Reshaping an antibody against a carboxymuconolactone decarboxylase-like protein

The surface covered by this antibody ran along an N-terminal loop of the target, onto the helix that follows it, and across parts of two helices from later in the chain. The target was a carboxymuconolactone decarboxylase-like domain-containing protein from Bacillaceae, possibly represented here by a single domain. The binder was an Fv, made of heavy-chain (HC) and light-chain (LC) variable domains. All the structures and binding effects described here came from computation, and none was measured.

Target sequence: MEHSYEPSNSIEAALHDYKMGLGTFTQKMPDLAQHYNAFTEACFKEGSLSQKQKQLIALGISLYSQDEYCIIYHVKGCLDQGASEEEVLEAVGVTAAFGGGAAMSQAVTLVQEAMDELNQGQMKQ

Starting antibody: VH: EVKLQESGPSLVKPSQTLSLTCSVTGDSVTSEGWSWIRQFPGNRLEYMGFVNTDGSSYYNPSLKSRISITRDTSKNQYYLDLNSVTTEDTAVYYCANKKLEYWGQGTTVTVSS VL: DIELTQSPATLSVTPGNSVSISCRASQSLARKVQDLKIFWYQQKSHESPRLLIKYTKYLVSGIPSRFSGSGSGTDFTLSINSVETEDLAVYFCQQGIILPITFGGGTKLEIK

Folding the sequences together gives this model.
């Protein structure tokens, strides 16, 4: 059953866009989507690294690659796994050691916006 | 079912201060941010500013030296003060939440000698 | 400030036909997700603006499904499929990309 979706902020809208795009891809390419999802699930299972640690790693990779949707998706993943703001910022710092100013510019803008909106924190300017 | 209602004078003389009140029902004035928007003759809309949940304010730079937006949590109201008005400030003034989802009915203010 | 230019200024349409209203931003920022910060409003005579579309393409609850929004970069569109007589109004786009929030100049939809 498909419901009308009404996001409360642009970060939620972006997350929904990704999910809808993935749904369209799944409809058109079901075998590829099935294998991609199975692989991804195996990657993010709790193991020697916790799910939180894996999300922080993925956030760093997303920042390094400059993929805005992945950055938002993995900020959400980190928060869903109980990562603190400090833990997210430390992962940003590690990434900036390799990604330089490009990673930092995303961190001080997009990552902070995603943290604020997804933590249900008050809207800031 | 948040409802917003503007109140205040319909006529203000040039150089005076325009003061408007927005009464909020169905939600607390502290639960989200609240905005003022005005619409000039000819339909042009101008965003004036907001007061945030923490009581801090943002003002459109075009109005910065003349505008104040404040709130009173005990009355569940927020306010617009616009100083030193001219005939160019004649407009319909709307209150709305910060995300501009709920708008009041608007109040017409004419600035004239 | 980001200026929004709407076109056309006036549309005249026969009920049942479809229309598109353009909103062009004077600049685009580097981030792709900012394409999600466009909003569309309907204002009927003697009424306050009514939000139709939020975050560029998301329909507000209670708004008819004949309304839709799209766009990216600097070019954004409100579409009305099968216009009805109740759609007589002025339509505004609004950007939330950079403070101060700004609105387009409006497009008047007339029913023929």
């Amino acid at each position: 059953m498909e419901h009308s979706y009404e996001p409360s902020n642009s970060i939620e809208a972006a997350l929904h866009d990704y999910k809808m795009g993935l749904g369209t891809f799944t409809q058109k390419m079901p075998d590829l989507a099935q294998h991609y999802n199975a692989f991804t699930e195996a990657c993010f299972k709790e193991g020697s690294l916790s799910q939180k640690q894996k999300q922080l790693i993925a956030l760093g990779i997303s920042l390094y690659s400059q993929d805005e949707y992945c950055i938002i998706y993995h900020v959400k993943g980190c928060l869903d796994q109980g990562a603190s703001e400090e833990e997210v910022l430390e992962a940003v710092g590690v990434t900036a050691a390799f990604g330089g100013g490009a990673a930092m510019s995303q961190a001080v803008t997009l990552v902070q916006e995603a943290m604020d909106e997804l933590n249900q924190g008050q809207m800031k300017q | 079912e948040v409802k917003l209602q503007e109140s205040g004078p319909s006529l203000v003389k040039p150089s005076q201060t325009l003061s408007l009140t927005c009464s909020v029902t169905g939600d607390s004035v502290t639960s989200e941010g609240w905005s003022w928007i005005r619409q000039f003759p000819g339909n042009r809309l101008e965003y004036m500013g907001f007061v945030n949940t923490d009581g801090s304010s943002y003002y459109n730079p075009s109005l910065k030296s003349r505008i104040s937006i404040t709130r009173d949590t005990s009355k569940n109201q927020y306010y617009l003060d616009l100083n030193s008005v001219t005939t160019e400030d004649t407009a319909v003034y709307y209150c709305a939440n910060k995300k501009l989802e709920y708008w009041g009915q608007g109040t017409t203010v004419t600035v004239s000698s | 400030d980001i200026e929004l230019t709407q076109s056309p200024a006036t549309l005249s349409v026969t009920p049942g036909n479809s229309v598109s209203i353009s909103c062009r931003a004077s600049q685009s920022l580097a981030r792709k997700v900012q394409d999600l910060k466009i909003f569309w409003y309907q204002q009927k005579s003697h009424e306050s603006p009514r939000l139709l579309i939020k975050y560029t393409k998301y329909l507000v609850s209670g708004i008819p499904s004949r309304f839709s929004g799209s766009g990216s970069g600097t070019d954004f569109t409100l579409s009305i499929n099968s216009v009805e007589t109740e759609d007589l109004a002025v339509y505004f786009c609004q950007q939330g990309i950079i403070l101060p929030i700004t609105f387009g100049g409006g497009t008047k939809l007339e029913i023929k």

Antibody residues carry the label HC or LC, and unlabelled residues belong to the target. Numbering runs sequentially along each chain and follows no antibody scheme.

In the starting model, the light chain made nearly all the contacts. CDR-L2 and the neighboring framework lay along the target from Tyr5 to Asp17, while CDR-L1 reached the first helix and the helical patches around Glu68 and Leu110. The heavy chain contributed a hydrogen bond from HC Lys99 to the backbone of Ser8. In each round, a script made replacements in the best design so far, called the parent sequence, and the variant was compared with that parent.

Round 1. The replacement was LC p.Leu36Tyr, in CDR-L1, where the leucine had rested against Ala13 and Ala14 on the target's first helix. The variant came out ahead in the prediction and became the parent sequence. The tyrosine kept both alanine contacts, extended them to Ser10, Asp17 and Tyr69, and formed hydrogen bonds with the last two. Nearby, LC Val33 gained contact with Leu110, and LC Arg31 lost its packing against Glu68. Tyrosine probably suited this spot because its ring could cover the small alanines while its hydroxyl reached polar partners that leucine could not use.

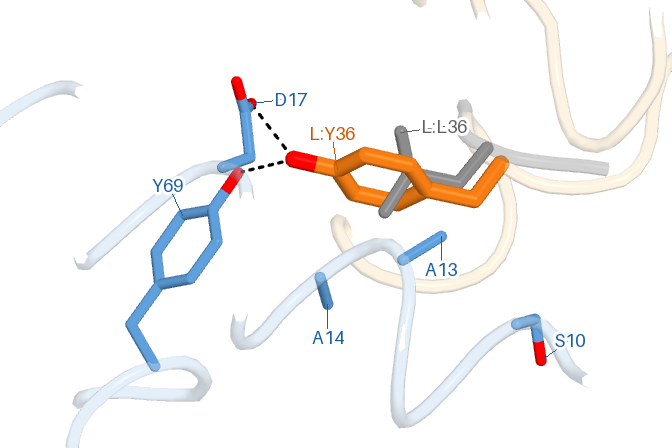
LC p.Leu36Tyr is shown with the old side chain in gray, the new one in orange, and target Ser10, Ala13, Ala14, Asp17 and Tyr69 in blue. These views use one predicted model apiece and draw its polar contacts as dashes; the text counts only contacts that most of the models share.

Round 2. This variant carried LC p.Lys32Tyr + p.Lys54Asn + p.Tyr55His + p.Leu59Phe. LC Lys32 had made a backbone hydrogen bond to Glu68, and the framework residue LC Lys54 had a salt bridge with Glu6 and a hydrogen bond to the Pro7 backbone. In CDR-L2, LC Tyr55 had covered Pro7 through Ser10 and Ala13, while LC Leu59 only grazed Tyr5 and Glu6. The variant ranked far lower and was dropped. It could not be placed reliably on the target, so its contacts were unknown. Losing both a charge pair and a broad ring on the N-terminal loop was a plausible cause, though no single replacement could be blamed.

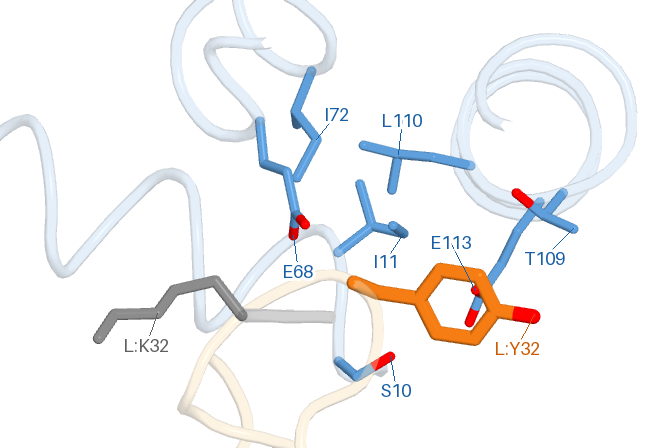
LC p.Lys32Tyr is overlaid on the parent's pose, near target Glu68, Ile72, Thr109, Leu110 and Glu113.

Round 3. Next came LC p.Tyr36Phe + p.Lys54Arg + p.Tyr55Thr + p.Ser61Gly. LC Tyr36 had hydrogen-bonded to Asp17 and Tyr69, LC Lys54 had paired with Glu6, LC Tyr55 had lain across the loop, and the backbone of LC Ser61 had bonded to Glu6. The result was a far poorer predicted binder with no dependable pose, and the parent sequence stayed. Arginine preserved the positive charge, but phenylalanine lacked the hydroxyl and threonine offered much less surface than a ring. These losses may have added up.

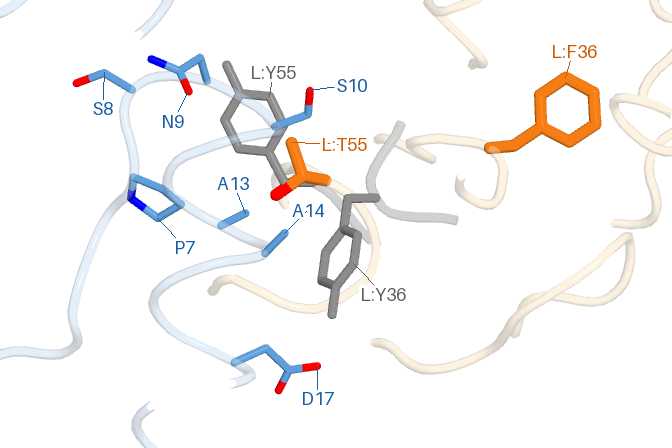
LC p.Tyr55Thr + p.Tyr36Phe are overlaid on the parent's pose, beside target Pro7 through Ser10, Ala13, Ala14 and Asp17.

Round 4. The replacements were LC p.Lys32Tyr + p.Val33Asn + p.Tyr36Met + p.Lys54Tyr. The backbones of LC Lys32 and LC Val33 had bonded to Glu68, and the valine had also touched Leu110. LC Tyr36 had linked the first helix to Tyr69, and LC Lys54 had held Glu6. This combination came out far behind in the prediction and was discarded. No trustworthy arrangement of the complex emerged. Disturbing CDR-L1 and the Glu6 salt bridge together might explain the result, but their shares could not be separated.

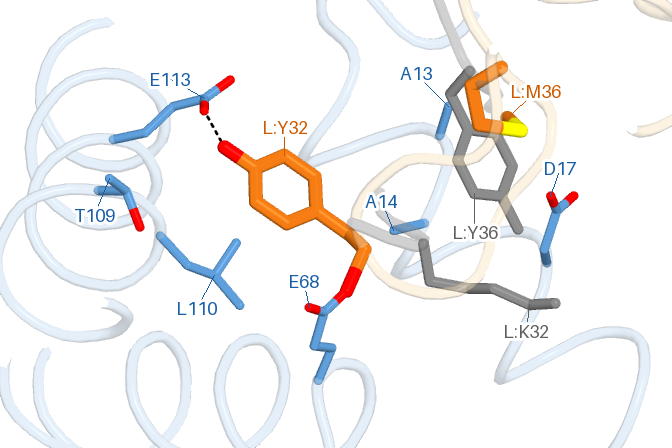
LC p.Tyr36Met + p.Lys32Tyr are shown with target Ala13, Ala14, Asp17, Glu68, Thr109, Leu110 and Glu113.

Round 5. LC p.Tyr36Asn replaced the ring that had touched Ser10, Ala13, Ala14, Asp17 and Tyr69. It ranked lower, and the tyrosine was retained. The asparagine found no lasting contact, and the antibody shifted on the target. LC Arg31 lost Thr109 and LC Lys32 lost its bond to Glu68, although LC Val33 now packed against Glu68 and LC Tyr58 bonded to Asp17. Taken with the leucine result, this suggested that polarity alone was not enough here: the side chain also needed reach and a nonpolar surface.

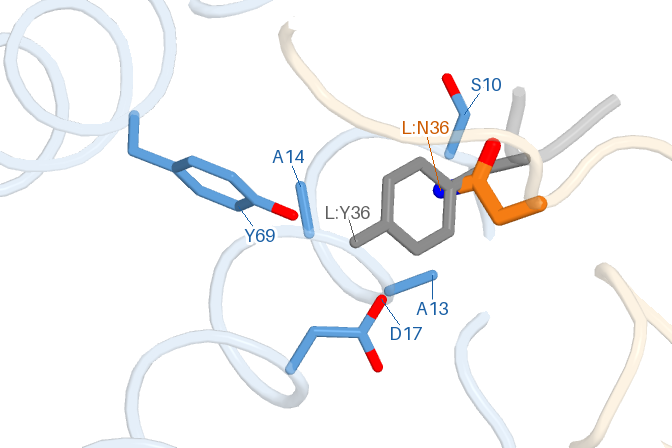
LC p.Tyr36Asn is shown facing target Ser10, Ala13, Ala14, Asp17 and Tyr69.

Round 6. This round combined LC p.Arg31Pro + p.Tyr36Ser + p.Tyr55Phe + p.Tyr58Trp. LC Arg31 had hydrogen-bonded to Thr109, LC Tyr36 had covered the helix alanines, and LC Tyr55 had bonded to the Ser8 backbone. LC Tyr58 had sat against Tyr5, Pro7, Ala13 and His16, with hydrogen bonds to the last two. The variant was a much poorer predicted binder and was set aside. Its position on the target was too uncertain to interpret. Removing three tyrosine hydroxyls could have been costly, as could the constraint that proline placed on CDR-L1.

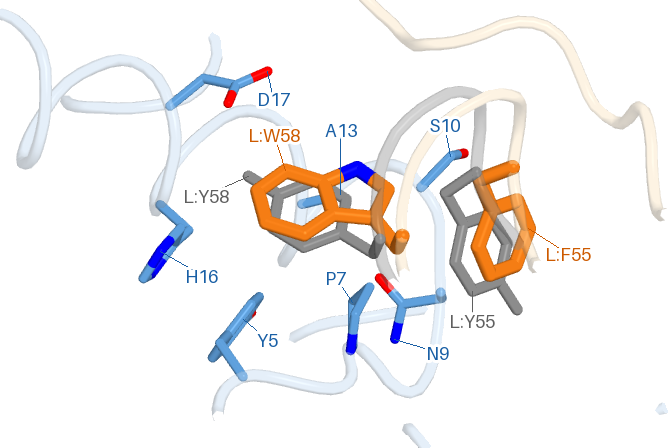
LC p.Tyr58Trp + p.Tyr55Phe are shown with target Tyr5, Pro7, Asn9, Ser10, Ala13, His16 and Asp17.

Round 7. The variant was LC p.Val33Lys + p.Tyr36Trp + p.Tyr55His + p.Ser61Arg. LC Val33 had touched Glu68 and Leu110, LC Tyr36 and LC Tyr55 had shared Ser10 and Ala13, and LC Ser61 had met Glu6 through its backbone. In the prediction it fell far behind the parent sequence, which was kept. Again the modelling gave no reliable pose. Keeping rings at both tyrosine positions and adding positive charge near glutamates did not suffice, perhaps because the new side chains fitted poorly.

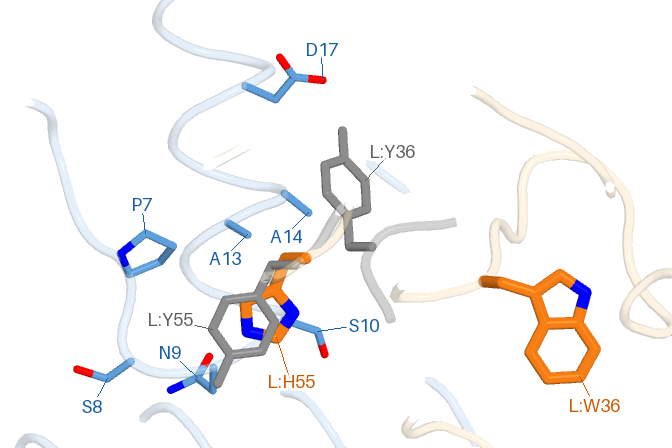
LC p.Tyr55His + p.Tyr36Trp are overlaid on the parent's pose, next to target Pro7 through Ser10, Ala13, Ala14 and Asp17.

Round 8. LC p.Lys32Arg changed a residue whose hold on the target had been a backbone hydrogen bond to Glu68. It ranked about level with the parent sequence and was not carried forward. The arginine kept that bond and added packing against Glu68, while LC Tyr58 gained a bond to Asp17. No new salt bridge appeared, and exchanging one long, positive side chain for another apparently mattered little.

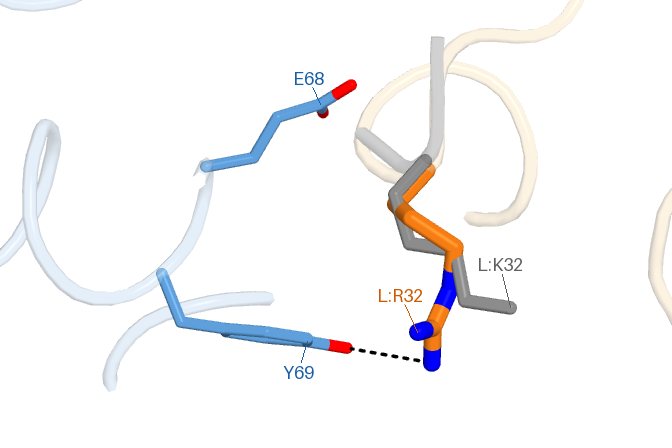
LC p.Lys32Arg is shown beside target Glu68 and Tyr69.

Round 9. The replacements were LC p.Lys32Tyr + p.Asp35Ile + p.Lys37His + p.Thr56Ala. LC Lys32 had bonded to Glu68, and LC Lys37 had touched Ser10 and formed a salt bridge with Glu113. Neither LC Asp35 nor LC Thr56 had held a consistent contact. This variant was a better predicted binder and became the parent sequence. The pose moved, with LC Tyr32 lying against Thr109, Leu110 and Glu113, and LC Ile35 covering Ser10, Ala13 and Ala14. LC His37 only brushed Ser10, and LC Ala56 made no regular contact. LC Arg31 left Thr109 and took over the Glu113 salt bridge, while LC Val33 traded Leu110 for packing against Glu68 and Tyr69. The added nonpolar coverage of two helices probably helped, but the credit belonged to the whole set. LC Tyr32 had also been present in rounds 2 and 4, a reminder that a poor combination did not rule out each of its parts.

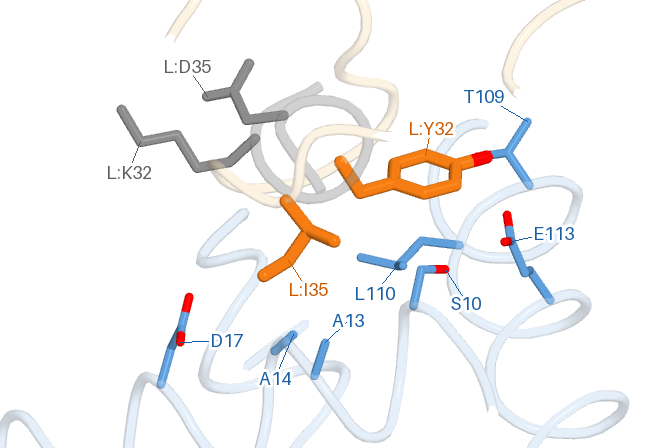
LC p.Lys32Tyr + p.Asp35Ile are shown with target Ser10, Ala13, Ala14, Asp17, Thr109, Leu110 and Glu113.

Round 10. LC p.Tyr32Ile exchanged the ring that had spanned Thr109, Leu110 and Glu113 for a branched aliphatic side chain. The variant came out behind in the prediction, so the tyrosine stayed. Isoleucine reached only Leu110. In this pose, the breadth of the tyrosine seemed to matter more than hydrophobicity alone.

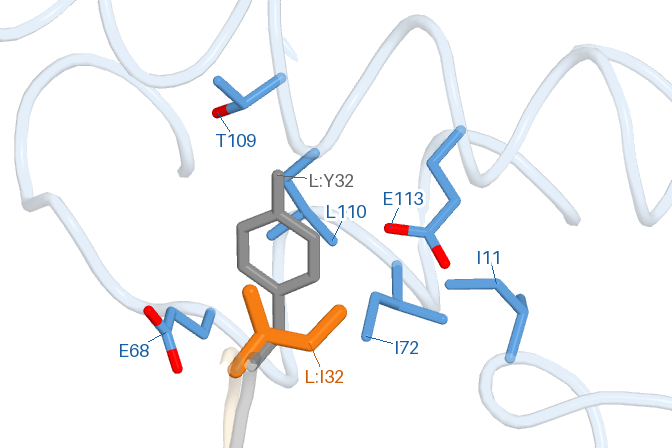
LC p.Tyr32Ile is shown among target Glu68, Ile72, Thr109, Leu110 and Glu113.

Round 11. HC p.Asn52Asp altered a CDR-H2 residue that had made no persistent contact with the target. The ranking was essentially unchanged, and the parent sequence stood. The aspartate made no such contact either, so its charge was probably too distant to matter.

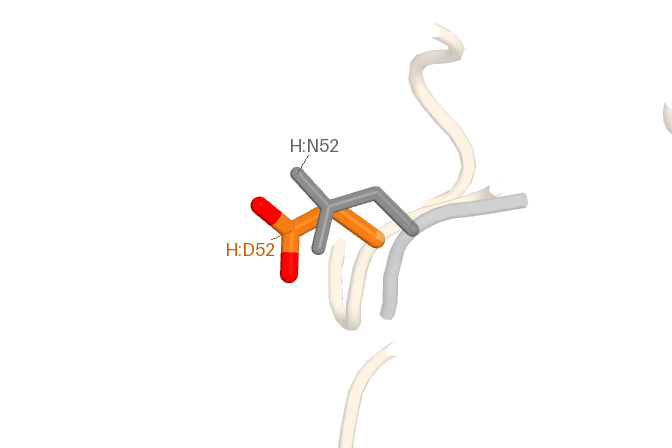
HC p.Asn52Asp is shown with no target residue close enough to draw.

Round 12. HC p.Ser57Ala removed a hydroxyl from another CDR-H2 residue lying clear of the target. It came out about even in the prediction and was not adopted. Alanine also stayed clear, consistent with this loop having little part in the modelled interface.

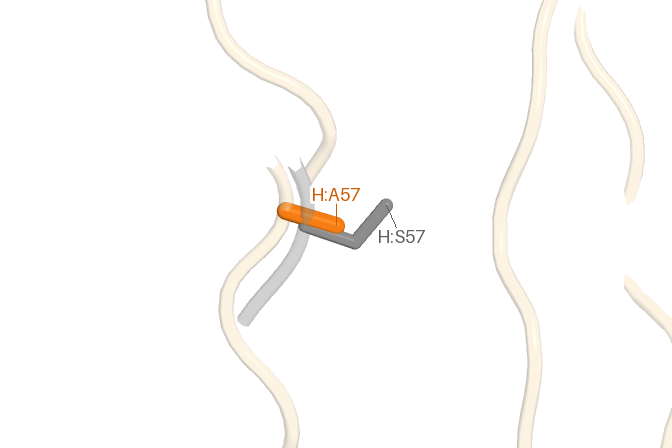
HC p.Ser57Ala is shown without target residues, as none lay near enough.

Round 13. LC p.Leu59Gly removed a CDR-L2 side chain that had only skimmed Ser4, Tyr5 and Glu6. The variant ranked much the same, and the leucine was kept. Glycine still grazed Tyr5 and Glu6, and LC Ser65 picked up a contact with Glu2. The leucine had probably contributed little at this edge of the site.

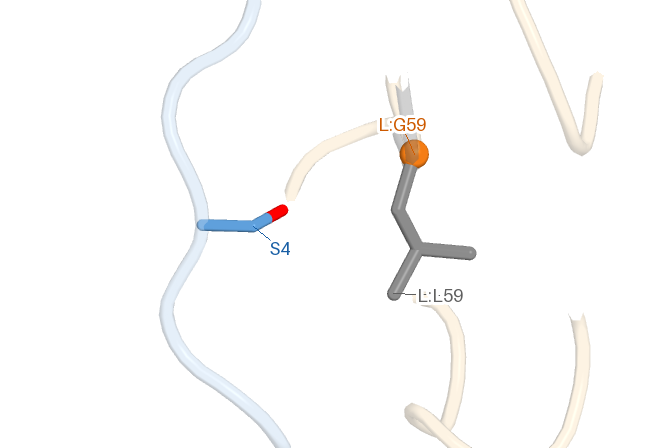
LC p.Leu59Gly is shown near target Ser4.

Round 14. LC p.Val60Ala shortened a CDR-L2 side chain that had packed against Glu6. It was neither a better nor a poorer predicted binder, and the parent sequence remained. Alanine scarcely reached Glu6, and LC Tyr58 lost its packing against Ala13. These small contacts appeared dispensable.

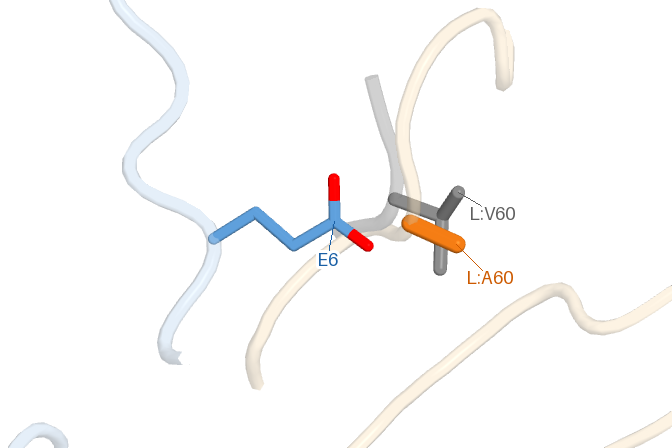
LC p.Val60Ala is shown beside target Glu6.

Round 15. LC p.Gln34Arg placed a positive charge in CDR-L1, where glutamine had lightly touched Asp17 and Tyr69. The prediction put it level with the parent sequence, so it went no further. Arginine touched the same residues just as lightly and formed no salt bridge. A nearby acid seemed to offer little unless the geometry allowed pairing.

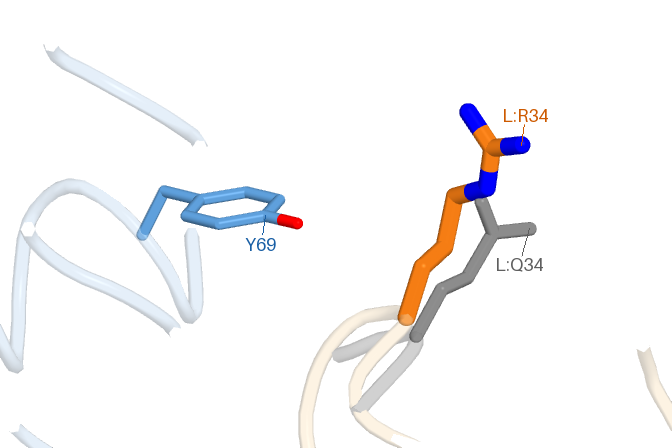
LC p.Gln34Arg is shown near target Tyr69.

Round 16. LC p.Lys54Tyr changed the framework lysine that had packed against Glu6, formed a salt bridge with it, and bonded to the Pro7 backbone. The variant ranked far lower and was rejected. Tyrosine packed against Glu6 and Pro7 and kept the bond to that backbone, but the salt bridge was gone. LC Tyr55 also lost Pro7, and LC Val60 lost Glu6. The missing charge pair was the likeliest cause, perhaps compounded by the ring displacing its neighbors. Loss of this lysine may also have contributed to rounds 2 and 4.

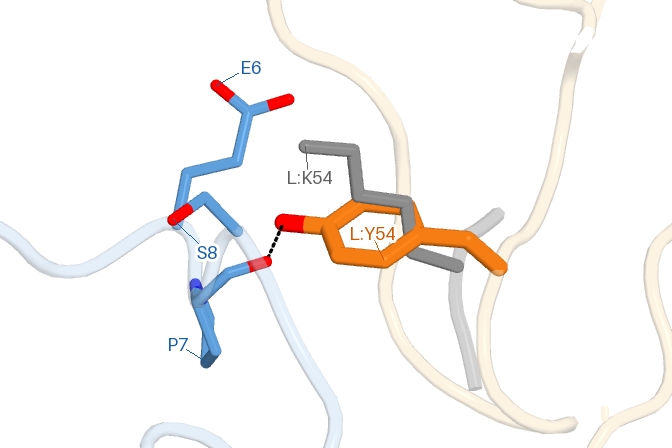
LC p.Lys54Tyr is shown against target Glu6, Pro7 and Ser8.

The best design overall was the one from round 9, carrying LC p.Lys32Tyr + p.Asp35Ile + p.Leu36Tyr + p.Lys37His + p.Thr56Ala with an unchanged heavy chain. It was a far better predicted binder than the starting antibody, although confidence in its modelled interface was only moderate.

Final antibody: VH: EVKLQESGPSLVKPSQTLSLTCSVTGDSVTSEGWSWIRQFPGNRLEYMGFVNTDGSSYYNPSLKSRISITRDTSKNQYYLDLNSVTTEDTAVYYCANKKLEYWGQGTTVTVSS VL: DIELTQSPATLSVTPGNSVSISCRASQSLARYVQIYHIFWYQQKSHESPRLLIKYAKYLVSGIPSRFSGSGSGTDFTLSINSVETEDLAVYFCQQGIILPITFGGGTKLEIK

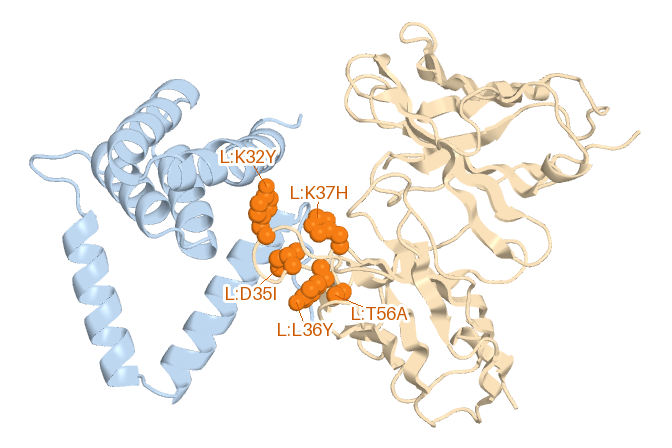
The whole final complex is shown with the target in pale blue, the antibody in pale orange, and the side chains that differ from the start as orange spheres.

For this target, the predictions favored a positive side chain paired with Glu6, supplied by LC Lys54, and a broad ring across Thr109, Leu110 and Glu113, supplied by LC Tyr32. Single replacements supported both. On the first helix, they favored nonpolar coverage of Ala13 and Ala14. LC Tyr36 beat leucine and asparagine there in the earlier pose, whereas LC Ile35 covered that patch in the final model.

The favored design also kept LC Tyr55 and LC Tyr58, whose rings and hydrogen bonds spanned the loop and first helix. It paired LC Arg31 with Glu113 and LC Lys57 with Asp17, and set LC Val33 against Glu68 and Tyr69. None of these residues was tested alone, nor was HC Glu101, whose like charge sat close to Glu6.

The replacements in CDR-H2 and at lightly touching edge positions made little predicted difference. What the predictions argued against was giving up the Glu6 salt bridge, shrinking the tyrosines at LC positions 32 and 36, or replacing several contact residues at once when LC Lys54 or LC Tyr55 was among them.